The target is the ClpXP adapter protein SpxH from Kurthia, possibly a single domain of it.

Target sequence: MTHLQLVTDPVSPPASYSKPIELYVFIDLLQPKSRDLHAIIRKLQVNYGHYFSIRFILSTELSSLNVACHRINNCASHEELVDLSHPVLPSIAVKAAELQGKKVGHRFLMKLFEYQITEEKNIRSCNTLTEIAKAVSLDVEEFEADFRSLEAARSFQSDLCITHEMDVQEVPSFVFFNGNIEDEGLKVSGTYSYEIYEQILSELLEKELVQAPPPPLEELFKKFHVLSAEEVASFYNISEKAADRELKKRLLQQKIERIHCKHHSLFRLKTAY

Starting binder: DDDDDDEEFLLSIVRSLLSIFKRENGGDDDDEEVLEMLRKMITVFGKRKAKRWKRFLRYIFTHGPTYVEALRLLS

The structures and binding effects described here may be plausible, but they are computed, not measured.

## Mutant 1: L17P, R23H, Y59W, L74A

Binder Leu17 rests against target Ile196, Gln199 and Ile200, and Leu74 against target Cys161; the other two positions make little or no contact. This mutant is expected to be a much weaker binder. No reliable complex emerges, possibly because proline disrupts the binder's first helix.

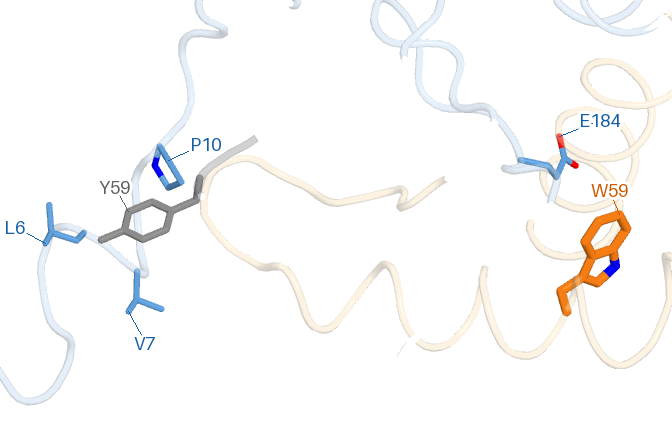
Y59W, with the old side chain gray, the new one orange, and target Leu6, Val7, Pro10 and Glu184 blue. Only one of the repeated predictions is pictured each time, with dashes for its possible hydrogen bonds; the text counts only contacts that most of the models share.

## Mutant 2: M41F, W53F, K54R, F61Y

Binder Met41 touches target Tyr192, Trp53 and Lys54 share target Phe177, and Phe61 covers target Tyr24, Arg55 and Ile57. A much weaker binder is expected. The binder shifts, and none of the new residues holds a steady contact. The contacts do not explain why such conservative edits move it.

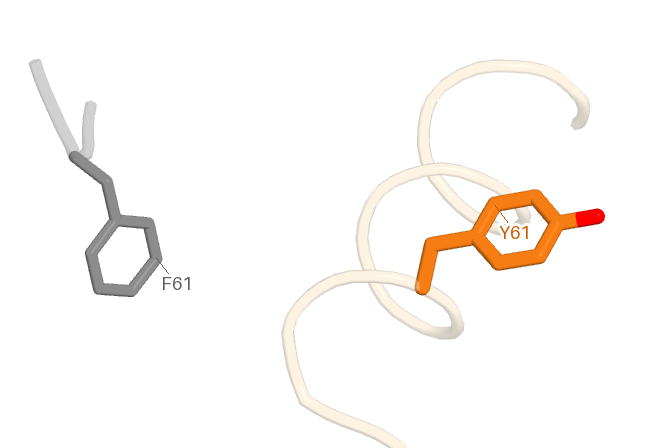
F61Y, with the parent and mutant binders overlaid.

## Mutant 3: D5N, L17V, K51F, R55I

Binder Leu17 sits on target Ile196 and Ile200, and Lys51 forms a salt bridge with target Glu182; binder Asp5 and Arg55 are peripheral. The expectation is a far weaker binder. It cannot be placed confidently, perhaps because valine reaches less far and phenylalanine cannot pair with an acid.

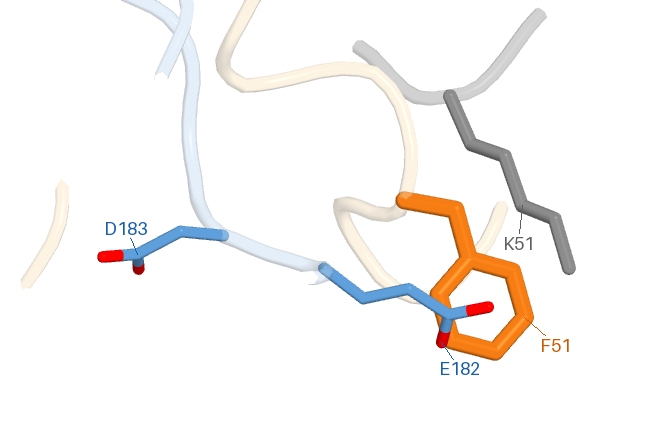
K51F beside target Glu182 and Asp183.

## Mutant 4: F45D, A50N, L57G, L71V

Binder Phe45, Ala50 and Leu57 cover the hydrophobic patch around target Met166 and Phe177, while binder Leu71 has no steady partner. The result is expected to bind much more weakly. Its placement is uncertain; polar side chains and a helix-loosening glycine probably suit this patch poorly.

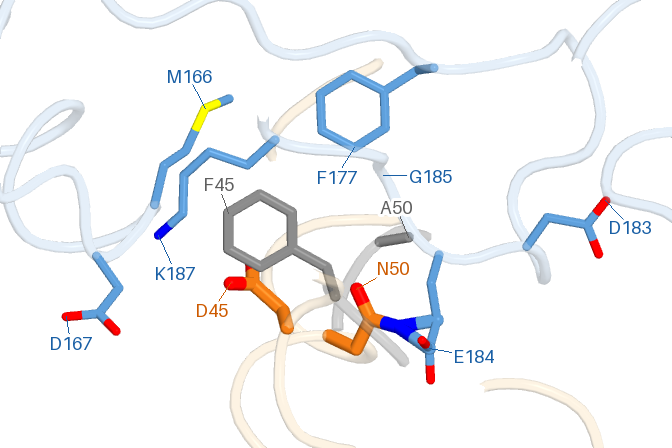
F45D and A50N with target Met166, Phe177, Glu184 and Lys187.

## Mutant 5: F9K, F21A, I42L, Y67H

Binder Phe9 meets target Glu184 and Leu204, Phe21 meets target Tyr192, and Ile42 meets target Leu186; binder Tyr67 makes no lasting contact. Predicted binding is far weaker than for the parent sequence. No dependable pose results, plausibly because the first helix loses two packing rings.

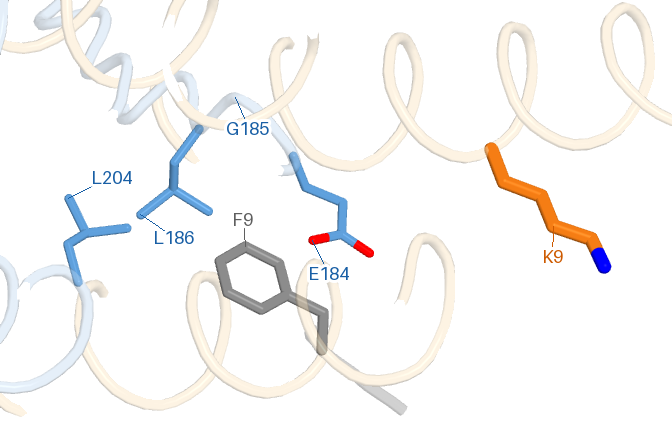
F9K near target Glu184, Leu186 and Leu204.

## Mutant 6: F9M, E24T, K54L, Y67M

Besides binder Phe9 and Tyr67, these edits replace Glu24, hydrogen-bonded to target Ser193, and Lys54, bonded to the backbone of target Asn178 and Ile181. This is expected to be a much weaker binder. The complex is poorly defined, and leucine's inability to donate those hydrogen bonds may contribute.

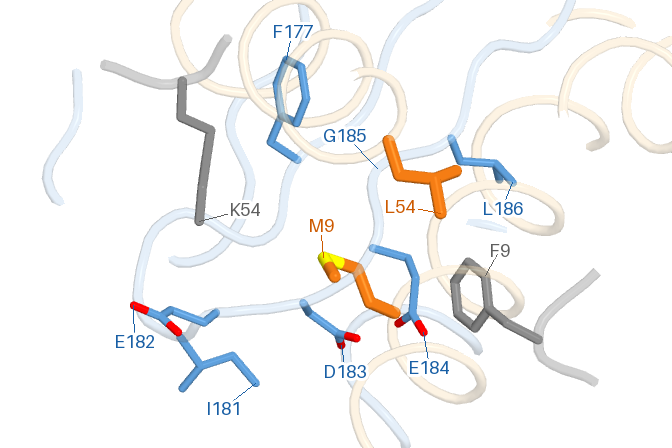
K54L and F9M with target Phe177, Ile181, Glu184 and Leu186.

## Mutant 7: I13Y, I20M, I60V, F61L

Binder Ile13 lies on target Leu186 and Glu203, and Ile20 on target Glu195, Ile196 and Gln199. Binder Ile60 grazes target Ile162, and Phe61 covers target Tyr24, Arg55 and Ile57. Much weaker binding is expected. There is no trustworthy pose, though tyrosine may be too bulky for position 13.

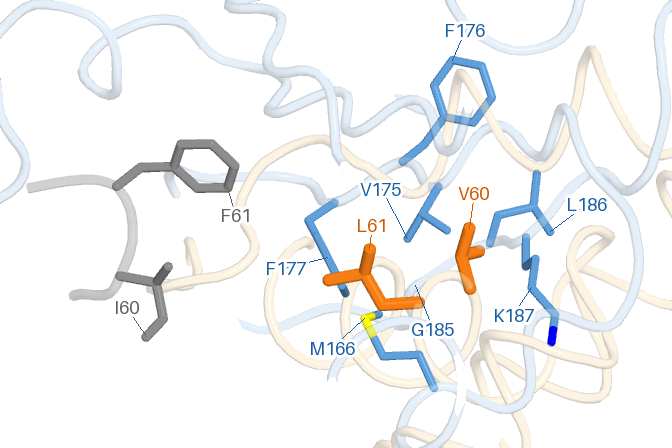
F61L and I60V with target Met166, Val175 and Phe177.

## Mutant 8: E24Q, M41F, F45Y, K54R

Binder Met41 and Phe45 pair backbone to backbone with target Ser189 and Gly185, while binder Glu24 and Lys54 hydrogen-bond to target loops. The mutant is expected to be a far weaker binder, so the starting design remains the parent sequence. Without a reliable complex, the cost of these mild edits is unexplained.

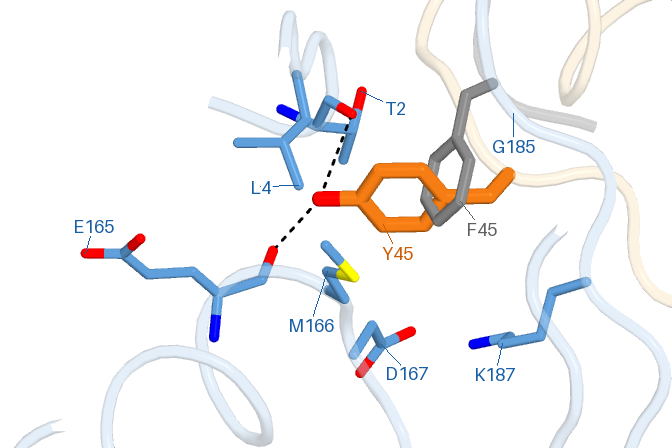
F45Y with target Glu165, Met166, Gly185 and Lys187.

## Mutant 9: S12R, W53Y, K54R, P65M

Binder Trp53 covers target Glu165, Met166 and Phe177, and Lys54 bonds to the backbone of target Asn178 and Ile181. Binder Ser12 and Pro65 only brush target Glu203 and Ser158. This mutant is expected to be a stronger binder and becomes the parent sequence.

Binder Tyr53 keeps the packing and adds a hydrogen bond to the backbone of target Glu165. Binder Arg54 bonds to the backbone of target Asn178, Asn180 and Asp183, and Arg52 gains a salt bridge with target Glu165. The binder's Arg12 and Met65 hardly engage, so the new polar contacts are the likelier cause, although no edit is isolated.

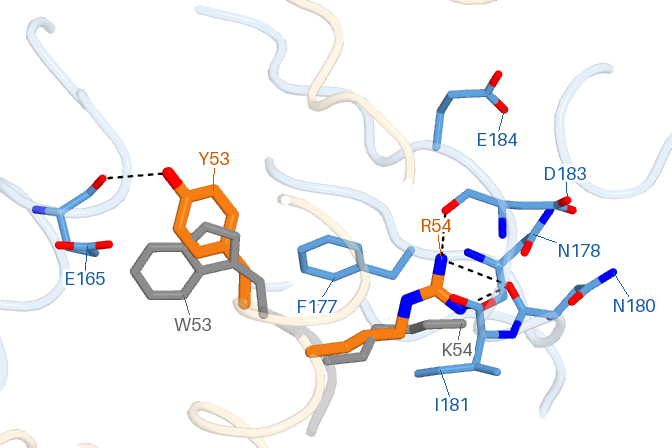
K54R and W53Y with target Glu165, Phe177, Asn178, Asn180 and Asp183.

## Mutant 10: I42V, F45M, R54K, R58Y

Binder Ile42 touches target Leu186, Phe45 covers the hydrophobic patch, Arg54 holds the loop around target Asn180, and Arg58 pairs with target Glu22. An about equally strong binder is expected, and the parent sequence stays.

Binder Val42, Met45 and Lys54 preserve most of their predecessors' contacts, while Tyr58 settles against target Pro14 and Tyr17. That packing may offset the lost salt bridge and some contacts shed by the first helix.

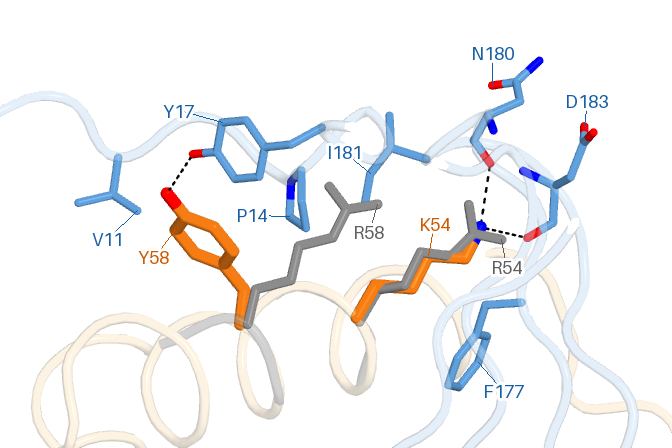
R54K and R58Y with target Pro14, Tyr17, Asn180 and Asp183.

## Mutant 11: E24A, F45E, R58Y, T66A

Binder Phe45 lies across target Met166, Val175 and Phe177. Binder Glu24 bonds to target Ser193, Arg58 pairs with target Glu22, and Thr66 skims target Ser158. The mutant is expected to be a weaker binder and is set aside.

Binder Glu45 keeps its backbone pairing and gains a salt bridge with target Lys187, but leaves the hydrophobic patch, probably a poor trade. Binder Ala24 also loses its hydrogen bond, while Tyr58 meets target Pro13 and Pro14.

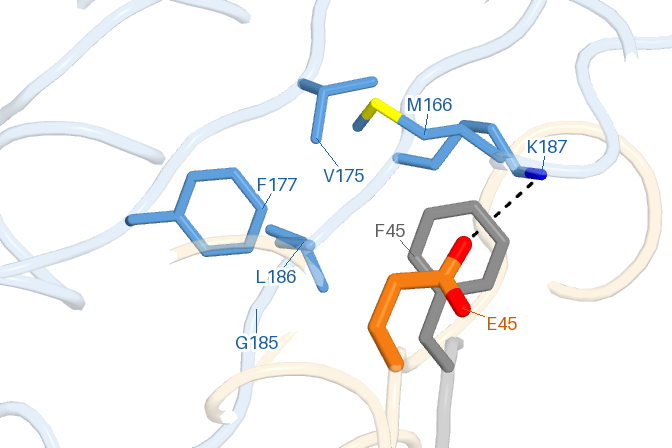
F45E with target Met166, Val175, Phe177 and Lys187.

## Mutant 12: D6A, M41F, R58F, F61Y

Binder Asp6 sits near the like-charged target Glu184, Met41 contacts target Ser189 and Tyr192, Arg58 pairs with target Glu22, and Phe61 covers target Tyr24, Arg55 and Ile57. A stronger binder is expected, and all four edits enter the parent sequence.

Binder Tyr61 trades target Tyr24 for Ile162 and hydrogen-bonds to target Asp159. Binder Phe41 keeps the methionine's contacts, and Phe58 has no steady partner. The new hydrogen bond and reduced repulsion at binder Ala6 may both help.

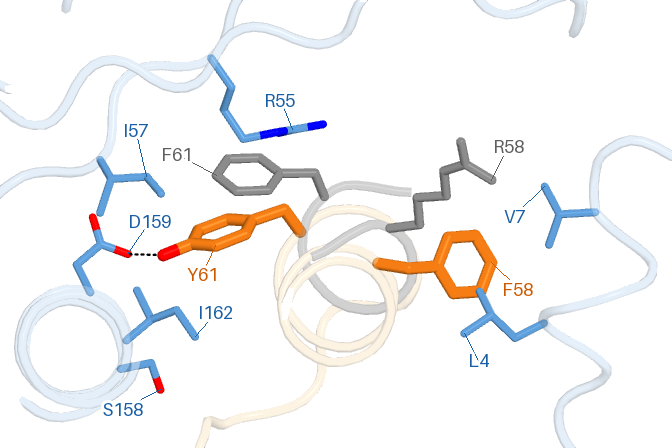
F61Y and R58F with target Arg55, Ile57, Asp159 and Ile162.

## Mutant 13: F41L, Y59S, Y61I, Y67Q

In this parent sequence, binder Tyr67 rests on target Cys161 and hydrogen-bonds to target Ser158 and Glu165. Binder Tyr61 bonds to target Asp159, Phe41 touches target Tyr192, and Tyr59 is unengaged. These edits are expected to give a weaker binder and are dropped.

Binder Leu41 retains its contacts. Binder Ile61 and Gln67 still touch the target but lose the tyrosines' hydrogen bonds, a likely cost alongside the lost salt bridge between binder Arg52 and target Glu165.

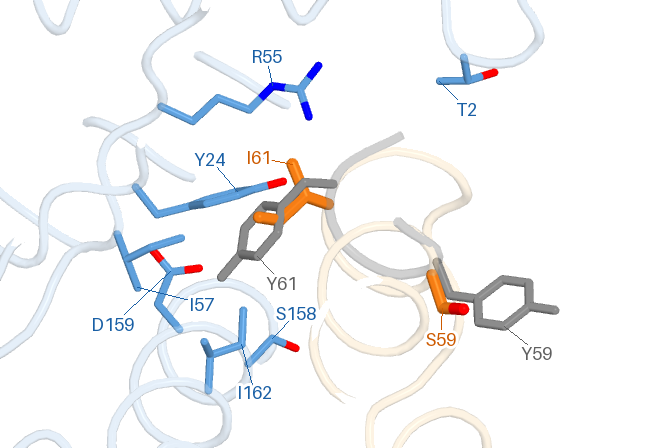
Y61I and Y59S with target Tyr24, Ile57, Asp159 and Ile162.

## Mutant 14: F45Y, G46T, Y53F, F56L

Binder Phe45 covers the hydrophobic patch, Gly46 grazes target Glu184, Tyr53 bonds to the backbone of target Glu165, and Phe56 leans on target Ile162 and Glu165. Binding is expected to be essentially unchanged, and the parent sequence is kept.

Binder Tyr45 gains a hydrogen bond to the backbone of target Met166 as Phe53 gives one up. With packing largely preserved, including at binder Leu56, the effects may cancel.

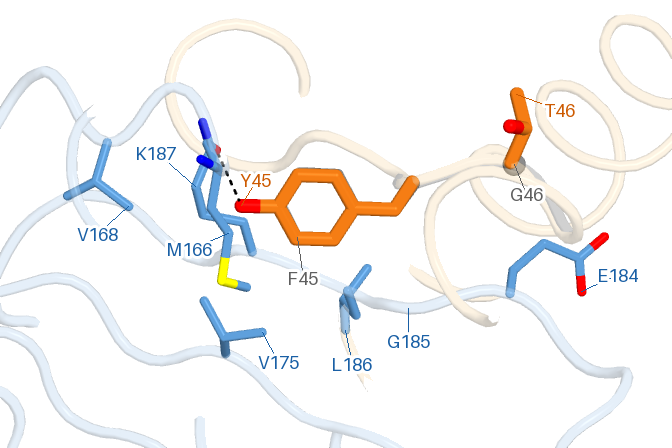
F45Y and G46T with target Met166, Val175, Glu184 and Lys187.

## Mutant 15: R12H, F41Y, F45Y, Y67N

Binder Arg12 now forms a salt bridge with target Glu203. Binder Phe41 touches target Tyr192, Phe45 covers the patch, and Tyr67 spans target Ser158, Cys161 and Glu165. This mutant is expected to be a weaker binder and is not kept.

Binder His12 retains only a hydrogen bond, Tyr41 leaves target Tyr192, and Asn67 no longer reaches target Glu165. These losses probably outweigh the bond from binder Tyr45 to the backbone of target Met166.

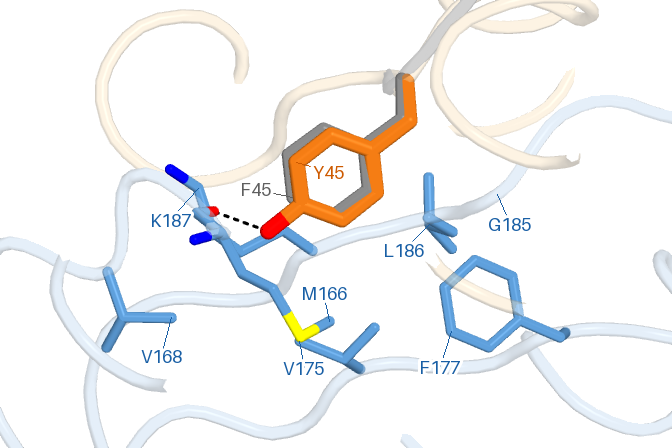
F45Y with target Met166, Val175, Phe177 and Lys187.

## What SpxH wants from a binder

The best predicted design is mutant 12, which differs from the start by D6A, S12R, M41F, W53Y, K54R, R58F, F61Y and P65M.

Final sequence: DDDDDAEEFLLRIVRSLLSIFKRENGGDDDDEEVLEMLRKFITVFGKRKAKRYRRFLFYIYTHGMTYVEALRLLS

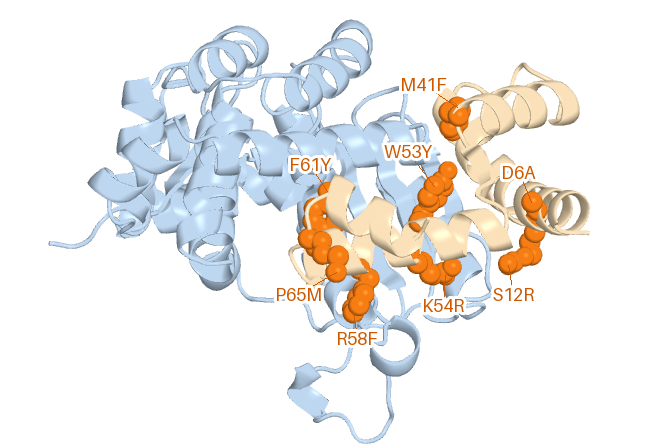
The final complex, with the target pale blue, the binder pale orange and side chains that differ from the start as orange spheres.

Because edits always come in groups, preferences at single positions are inferences. The predictions favor a binder whose residues 41, 43 and 45 pair with the backbone of target Ser189, Lys187 and Gly185. Binder position 45 suits a large, mostly nonpolar side chain: phenylalanine, with methionine or tyrosine tolerated in some combinations. Binder Ala50 and Leu57 help cover the same patch, while Phe9, Ile13, Leu17 and Ile20 present a hydrophobic face to target Leu186 and the helix around target Ile200.

Around this core, the predictions favor side chains that both pack and hydrogen-bond: binder Arg54 at the loop around target Asn180, Tyr61 at target Asp159, and Tyr67 at target Glu165. Binder position 53 suits tyrosine, though phenylalanine can serve. Binder Arg12 and Arg52 complement target acids, whereas the salt bridge from position 58 appears dispensable.

The predictions argue against proline or glycine in the contact helices, an acid at position 45, stripping rings from the first helix, and smaller side chains at 61 and 67. Even conservative edits need checking in combination, since M41F, K54R and F61Y all appear both in the best design and in a mutant expected to bind far more weakly.